# Editing a minibinder against a DUF3828 domain

A phenylalanine sits on a helix of the target, a DUF3828 domain-containing protein from Imperialibacter, where side chains from several helices of a 78-residue minibinder converge. All structures and outcomes here come from computation, and none has been tested in the laboratory.

Target sequence: MKALAIFSTLLLGIHFATAHSPEEEKGTAAENLGRQILSSFQNKSIKEYYHLFPSLEELHGLMMANSEAYSVFLDVAKKDFAKVYQKRIKPEIESAYLRTFYAGCELGIEWSEVLFVGAYETEAPRADGTNSLVIEFLSGQKNYKLLVEKVMILSGEWKTTQYINLI

Starting binder: DALDEYRRALDESANSVDDLYEVLFEFLSNFFSEDTADKVVKALKKKIKNSGGSEEEVLKKLKKIFSRFLIFFEIFFS

Here is the predicted structure of the unmutated complex.
């Protein structure tokens, strides 16, 4: 029967498309990063947070992949960039974590007892290769959101930044 | 916000190779020593000079390089 065969083909096609959709993988990646970020606050661990930020070596790789001019920069400035990473970049990540943690405390959030609700992208990725990530969670019976305004998406790896706020 | 000032300076210096190098030097000096910024700018000048090209082609290359530095550093600095 042609109608039954067509219907069955559509159902199988929908199943396969859903199961293998790149958007499902990105949604899963968004939820993975969102869970890891929330877990860092739940565990009161700044170390867990900045493990989700690119390492110095990963930043070197990103620079080399983007422009030959970065090869010139690194040839001359690799040691000084490592100093900037340790003295400016890493402290900004730590400061952003602490600011967000204490903002939650001021609102009455008990971080150790928060429950993950979901995480999702808010827009299409920007031209600079960043995206926005919203993380929804519960504290008590209240809904709260973390916004990571710039999330890096590097060859399927999702990385946090200092652009995190409680909203 | 601080990086927006350098983005505007990039746009305002669009017609002068020397002005673009000066803005790039000031940008790099904000994050590194002046000695390092000077060495990076000198190395870029040498590389771009060795690649040849018209002044218009040099302007285009340098604008692209500076724009990529701004994009990269903007992601990691607030």
């Amino acid at each position: 029967m042609k109608a039954l065969a067509i219907f069955s083909t559509l159902l199988l096609g929908i199943h396969f498309a859903t199961a293998h959709s790149p958007e499902e993988e990105k949604g899963t990646a968004a939820e993975n990063l969102g869970r890891q970020i929330l877990s860092s606050f739940q565990n009161k661990s700044i170390k867990e947070y900045y493990h989700l930020f690119p390492s110095l070596e990963e930043l070197h790789g990103l620079m080399m992949a983007n422009s030959e001019a970065y090869s010139v920069f690194l040839d001359v400035a690799k040691k000084d960039f490592a100093k900037v990473y340790q003295k400016r970049i890493k402290p900004e990540i730590e400061s952003a974590y602490l600011r967000t943690f204490y903002a939650g405390c001021e609102l009455g959030i008990e971080w150790s007892e928060v429950l993950f609700v979901g995480a999702y992208e808010t827009e299409a990725p920007r031209a600079d290769g960043t995206n926005s990530l919203v993380i929804e969670f519960l504290s008590g019976q209240k809904n709260y959101k973390l916004l990571v305004e710039k999330v890096m998406i590097l060859s399927g790896e999702w990385k946090t930044t200092q652009y995190i706020n409680l909203i | 916000d601080a990086l927006d000032e350098y983005r505007r300076a990039l746009d305002e210096s669009a017609n002068s190779v020397d002005d673009l190098y000066e803005v790039l030097f000031e940008f790099l000096s904000n994050f590194f020593s002046e000695d390092t910024a000077d060495k990076v700018v000198k190395a870029l000048k040498k590389k771009i000079k060795n690649s040849g090209g018209s002044e218009e082609e040099v302007l285009k290359k340098l604008k692209k390089i500076f724009s990529r530095f701004l994009i990269f550093f903007e992601i990691f600095f607030s």

That phenylalanine is the target's Phe73. Edits are always made to the binder, and each mutant is compared with the baseline, the best design so far.

## Edits at Phe31, Lys47, Phe69 and Phe72

With tyrosine in place of Phe31, methionine in place of Lys47, isoleucine in place of Phe69 and valine in place of Phe72, predicted binding is reduced. In the binder's fourth helix, Phe72 lies against the target's Leu62, Met63, Tyr70 and Phe81, whereas valine reaches only Met63. Met47 also gives up a salt bridge to target Glu68. Either loss could contribute.

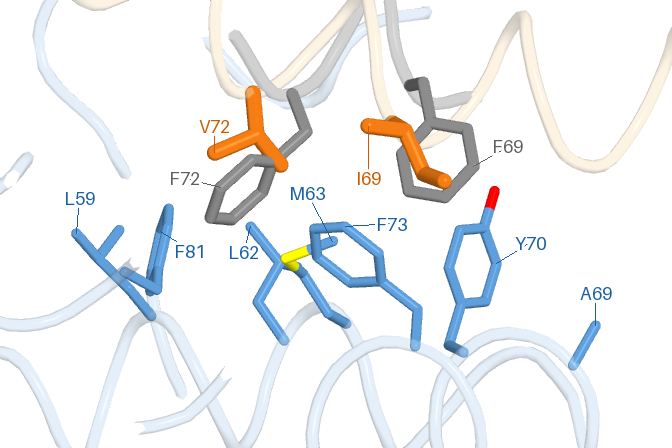
Valine in place of Phe72 and isoleucine in place of Phe69 near target Met63, Tyr70 and Phe73, with old side chains gray, new ones orange and target residues blue. Throughout, dashed lines are the polar contacts of just the one model drawn; some don't hold up in repeat predictions, and the text doesn't count them.

## Edits at Phe32, Leu44, Arg68 and Phe76

This mutant has tryptophan in place of Phe32, lysine in place of Leu44, tyrosine in place of Arg68 and arginine in place of Phe76. Predicted binding falls sharply, and no reliable complex emerges. Phe76 normally nestles among the target's Phe53, Leu59, Ile89 and Met152, greasy surroundings that probably suit a charge poorly.

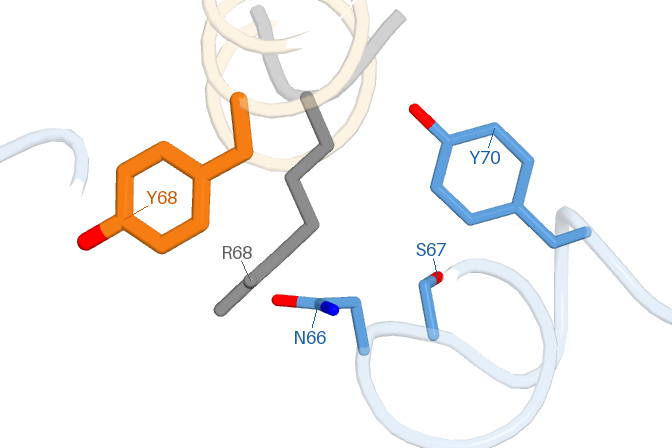
Tyrosine in place of Arg68, laid onto the earlier pose beside target Asn66, Ser67 and Tyr70.

## Tyrosine in place of Phe77

Tyrosine in place of Phe77 reduces predicted binding. The backbone hydrogen bond with target Tyr163 survives, but packing against the target's Val84, Arg88 and Ile89 disappears. The added hydroxyl may be hard to accommodate there.

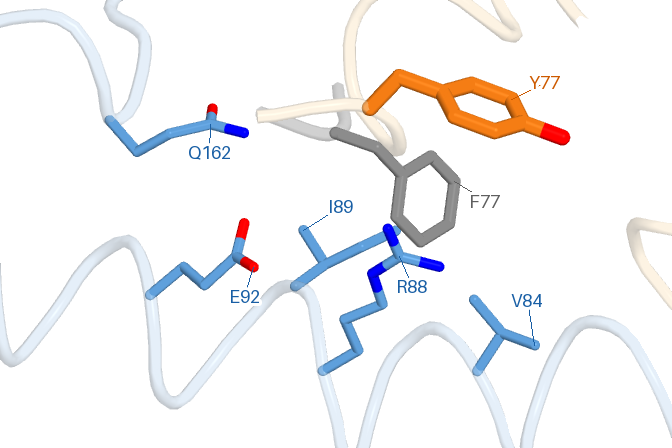
Tyrosine in place of Phe77 near target Val84, Arg88 and Ile89.

## Asparagine in place of Ile71

Asparagine in place of Ile71 leaves predicted binding essentially unchanged. Isoleucine rests against Asp128 in a target loop, while asparagine finds no lasting partner, so that contact seems to be worth little.

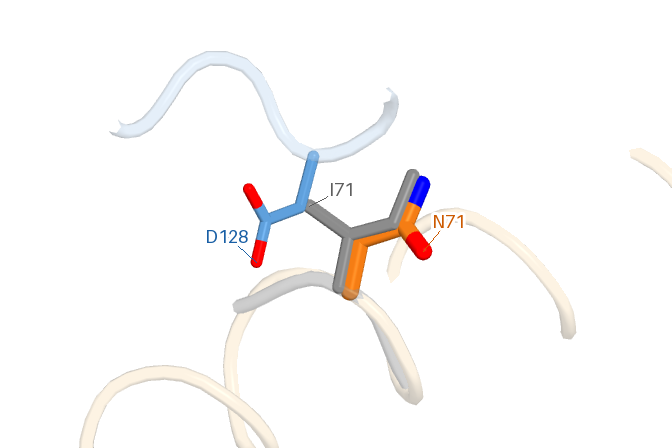
Asparagine in place of Ile71 beside target Asp128.

## Threonine in place of Ile75

Predicted binding is about the same with threonine in place of Ile75. The smaller residue still meets target Met152 but loses Thr130 and a backbone hydrogen bond with Gln162. The position apparently tolerates some polarity. The baseline remains the starting design.

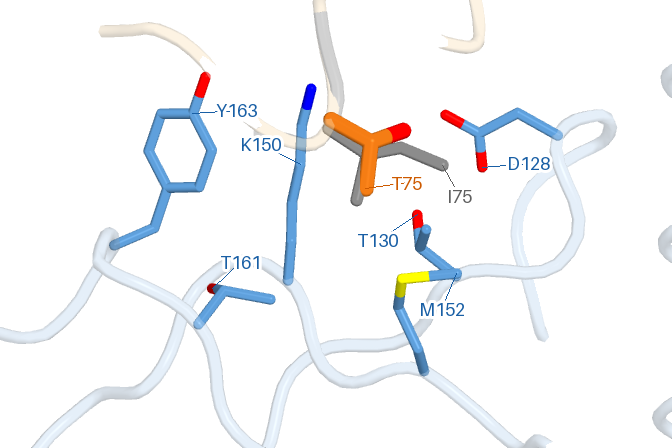
Threonine in place of Ile75 near target Thr130 and Met152.

## Edits at Leu24, Lys39, Lys47 and Glu74

Methionine in place of Leu24, arginine in place of Lys39, leucine in place of Lys47 and serine in place of Glu74 together improve predicted binding. On the binder's third helix, Arg39 settles against target Val76, and Leu47 covers the target's Glu68, Ala69 and Val72. Met24 makes no lasting contact.

Salt bridges to target Glu68 and Lys150 are lost at binder positions 47 and 74. Exposed ion pairs often add little, so better packing may outweigh them. All four edits enter the baseline.

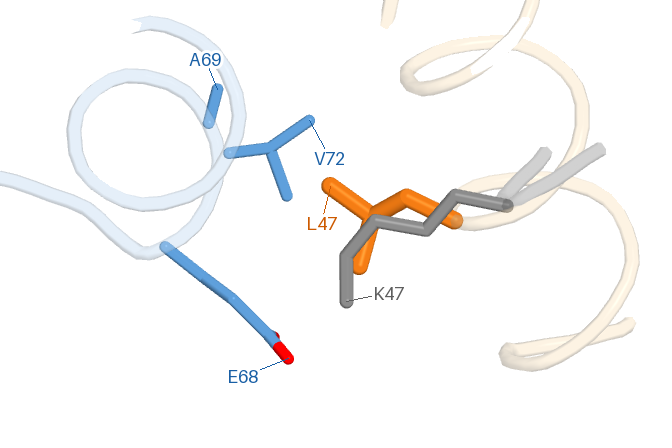
Leucine in place of Lys47 beside target Glu68, Ala69 and Val72.

## Edits at Val40, Phe69, Phe72 and Phe77

Histidine in place of Val40, tyrosine in place of both Phe69 and Phe72, and tryptophan in place of Phe77 greatly reduce predicted binding. His40 only grazes target Phe73, both tyrosines leave target Tyr70, and Trp77 hardly reaches the target. Larger or more polar side chains seem to disturb a close fit, though none can be singled out.

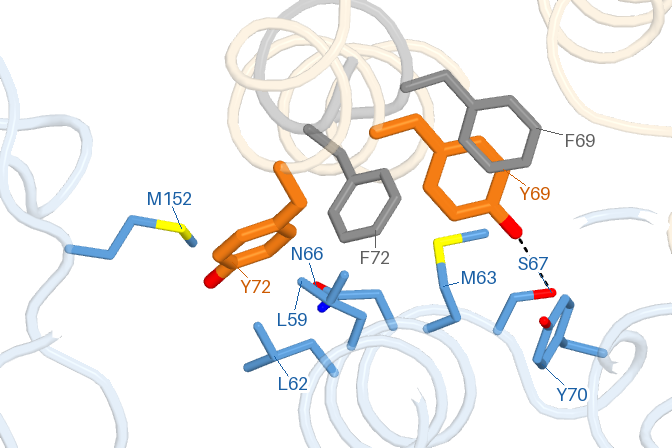
Tyrosine in place of Phe69 and Phe72 near target Leu62, Met63 and Tyr70.

## Edits at Phe31, Ser33, Arg68 and Phe77

Given leucine in place of Phe31, threonine in place of Ser33, lysine in place of Arg68 and tyrosine in place of Phe77, predicted binding is effectively unchanged. Positions 31 and 33 only brush the target, before and after. Tyr77 again loses its packing, while Lys68 gains a hydrogen bond to target Asn66, which may compensate. These edits are not kept.

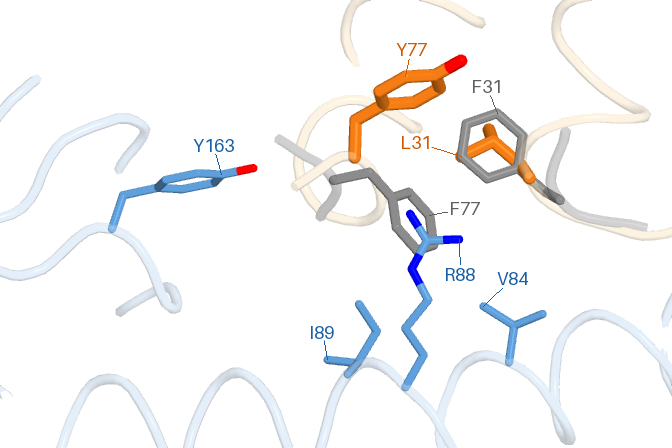
Tyrosine in place of Phe77 and leucine in place of Phe31 near target Val84, Arg88 and Ile89.

## Arginine in place of Phe77

Arginine in place of Phe77 lowers predicted binding. It rests on target Tyr163, abandons the target's Val84, Arg88 and Ile89, and brings its positive charge close to that of target Lys150. Lost packing and repulsion are both plausible causes.

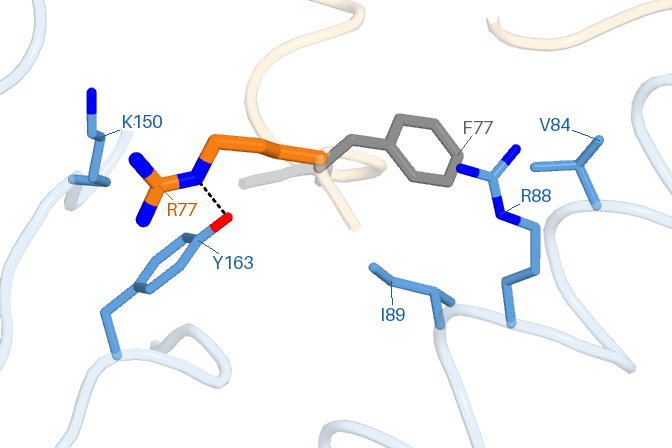
Arginine in place of Phe77 among target Arg88, Lys150 and Tyr163.

## Edits at Val40, Leu44, Arg68 and Ile71

Phenylalanine in place of Val40, valine in place of Leu44, tyrosine in place of Arg68 and serine in place of Ile71 leave predicted binding much reduced. Phe40 gains target Val72, but the shorter Val44 loses both that residue and Ala69. Tyr68 lacks the backbone hydrogen bond with target Tyr70, and Ser71 lets go of target Asp128. Moving bulk along the third helix may spoil how it seats.

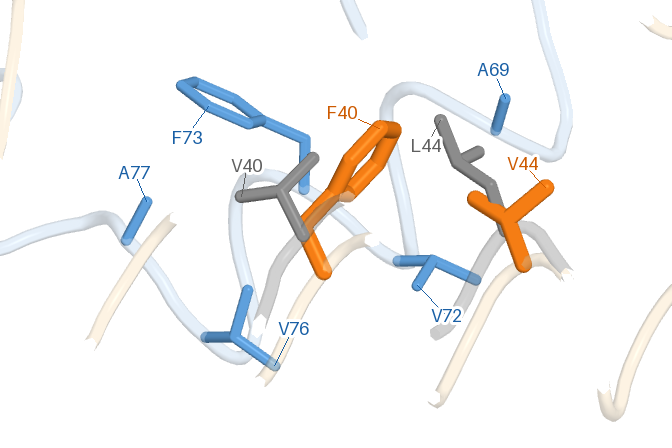
Phenylalanine in place of Val40 and valine in place of Leu44 facing target Ala69, Val72, Phe73 and Val76.

## Edits at Leu28, Thr36, Asn50 and Arg68

Predicted binding is improved by phenylalanine in place of Leu28, valine in place of Thr36, arginine in place of Asn50 and methionine in place of Arg68. From the second helix, Phe28 packs against target Phe73, which leucine only skimmed. Arg50 forms a salt bridge with target Glu68, and Met68 lies along the target's Ser67 and Tyr70, keeping the backbone hydrogen bond. These gains presumably outweigh Val36's loss of a hydrogen bond to target Asp80. The whole set joins the baseline.

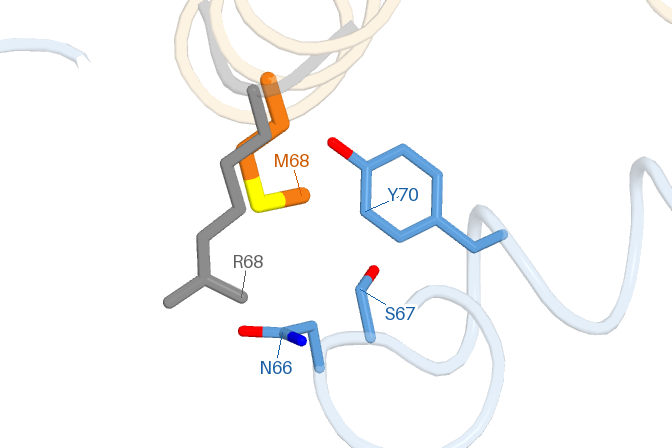
Methionine in place of Arg68 beside target Asn66, Ser67 and Tyr70.

## Edits at Leu47, Ser74, Ile75 and Phe76

With phenylalanine in place of Leu47, aspartate in place of Ser74, leucine in place of Ile75 and glutamine in place of Phe76, predicted binding drops steeply. The model cannot place this mutant with confidence. A polar residue again replaces the ring that filled the hydrophobic site around target Leu59 and Ile89, a likely but unisolated cause.

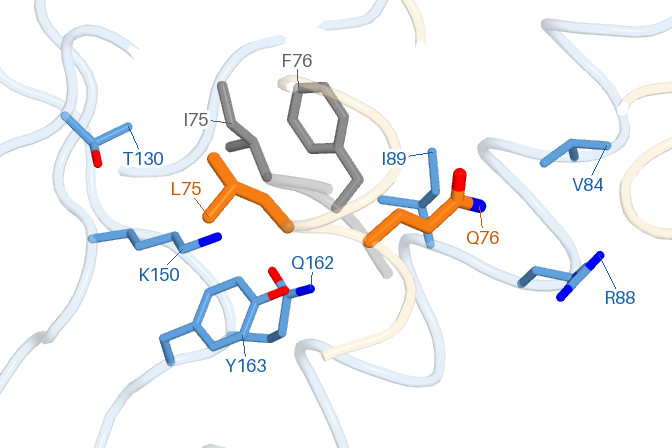
Leucine in place of Ile75 and glutamine in place of Phe76, laid onto the earlier pose near target Ile89, Thr130 and Gln162.

## Asparagine in place of Ile71, revisited

On the current baseline, asparagine in place of Ile71 improves predicted binding, and the edit is kept. This time asparagine stays against target Asp128, just as isoleucine does. A polar amide may be a better neighbour for a carboxylate, but the contacts do not explain the gain. The earlier neutral result suggests that the rest of the binder matters.

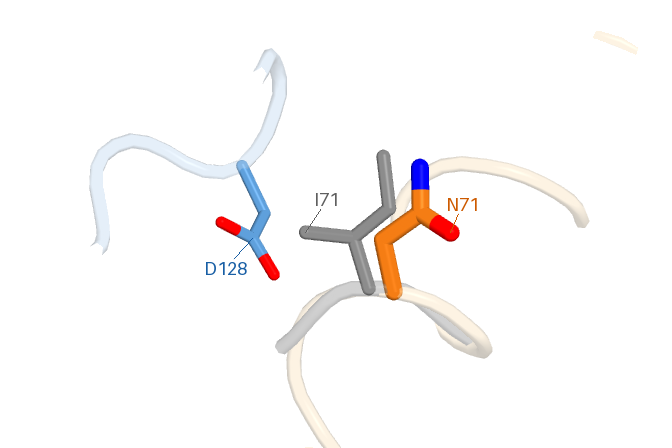
Asparagine in place of Ile71 next to target Asp128.

## Edits at Phe31, Arg39, Leu47 and Phe72

Valine in place of Phe31, aspartate in place of Arg39, valine in place of Leu47 and lysine in place of Phe72 cut predicted binding severely, leaving no dependable pose. In the baseline, Arg39 forms a salt bridge with target Asp80, which aspartate would tend to repel. Lys72 would bring a charge among the target's Met63, Tyr70 and Phe81.

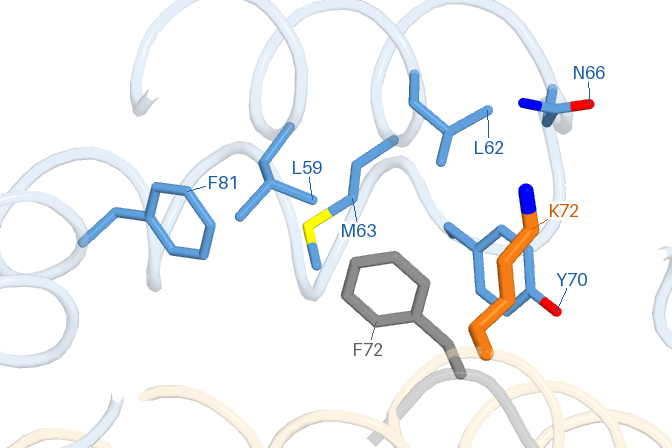
Lysine in place of Phe72 near target Met63, Tyr70 and Phe81.

## Edits at Phe28, Phe32, Ala43 and Phe72

This mutant carries tyrosine in place of Phe28, histidine in place of Phe32, tryptophan in place of Ala43 and leucine in place of Phe72, and predicted binding is greatly reduced. Its placement is too uncertain for contacts to be read. Phe32 normally spans the target's Phe73, Asp80, Phe81 and Val84, a largely hydrophobic surface that histidine may suit less well. Tryptophan could also crowd target Val76, which Ala43 already touches.

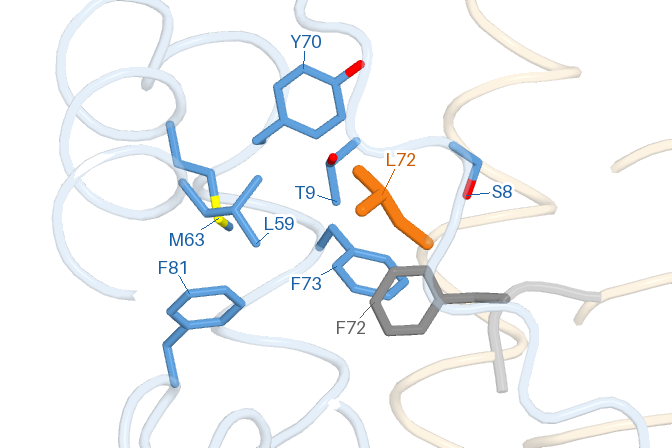
Leucine in place of Phe72 near target Met63, Tyr70, Phe73 and Phe81.

## Lysine in place of Ser51

With lysine in place of Ser51, predicted binding holds steady. Serine has no lasting contact, whereas lysine forms a salt bridge with target Glu68. The binder's Arg50 already pairs with that glutamate in the baseline, so another partner may add little. The edit is not kept.

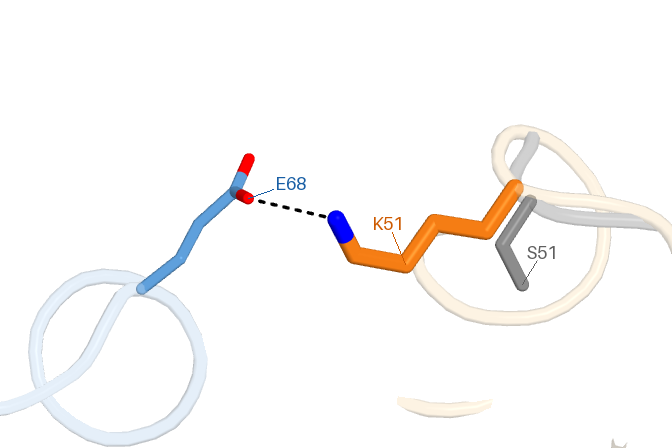
Lysine in place of Ser51 beside target Glu68.

## The resulting design and its target

The best design carries Met24, Phe28, Val36, Arg39, Leu47, Arg50, Met68, Asn71 and Ser74. Its predicted binding is greatly improved over the start, with a confidently modelled interface.

Final binder: DALDEYRRALDESANSVDDLYEVMFEFFSNFFSEDVADRVVKALKKLIKRSGGSEEEVLKKLKKIFSMFLNFFSIFFS

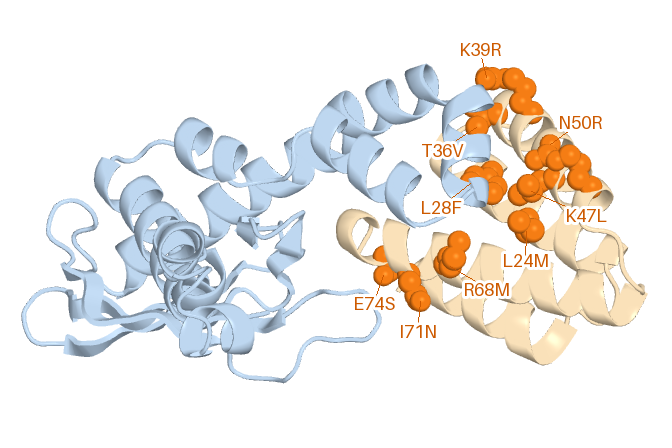
The whole final complex, with the target pale blue, the binder pale orange and side chains that differ from the start as orange spheres.

The predictions favor a core of binder phenylalanines: positions 28, 32 and 69 around target Phe73, position 72 against target Met63, Tyr70 and Phe81, position 76 beside target Leu59 and Ile89, and position 77 on target Val84, Arg88 and Ile89. Only Phe77 is tested alone, so the case for the others rests on grouped edits.

Around that core, they favor compact hydrophobic side chains at binder positions 40, 43, 44 and 47, methionine at 68, and asparagine at 71 beside target Asp128. Arginines at 39 and 50 suit the target's Asp80 and Glu68. They argue against charged or polar residues in the core, a smaller side chain at 72, extra bulk at 40 or 43, and an acid facing target Asp80.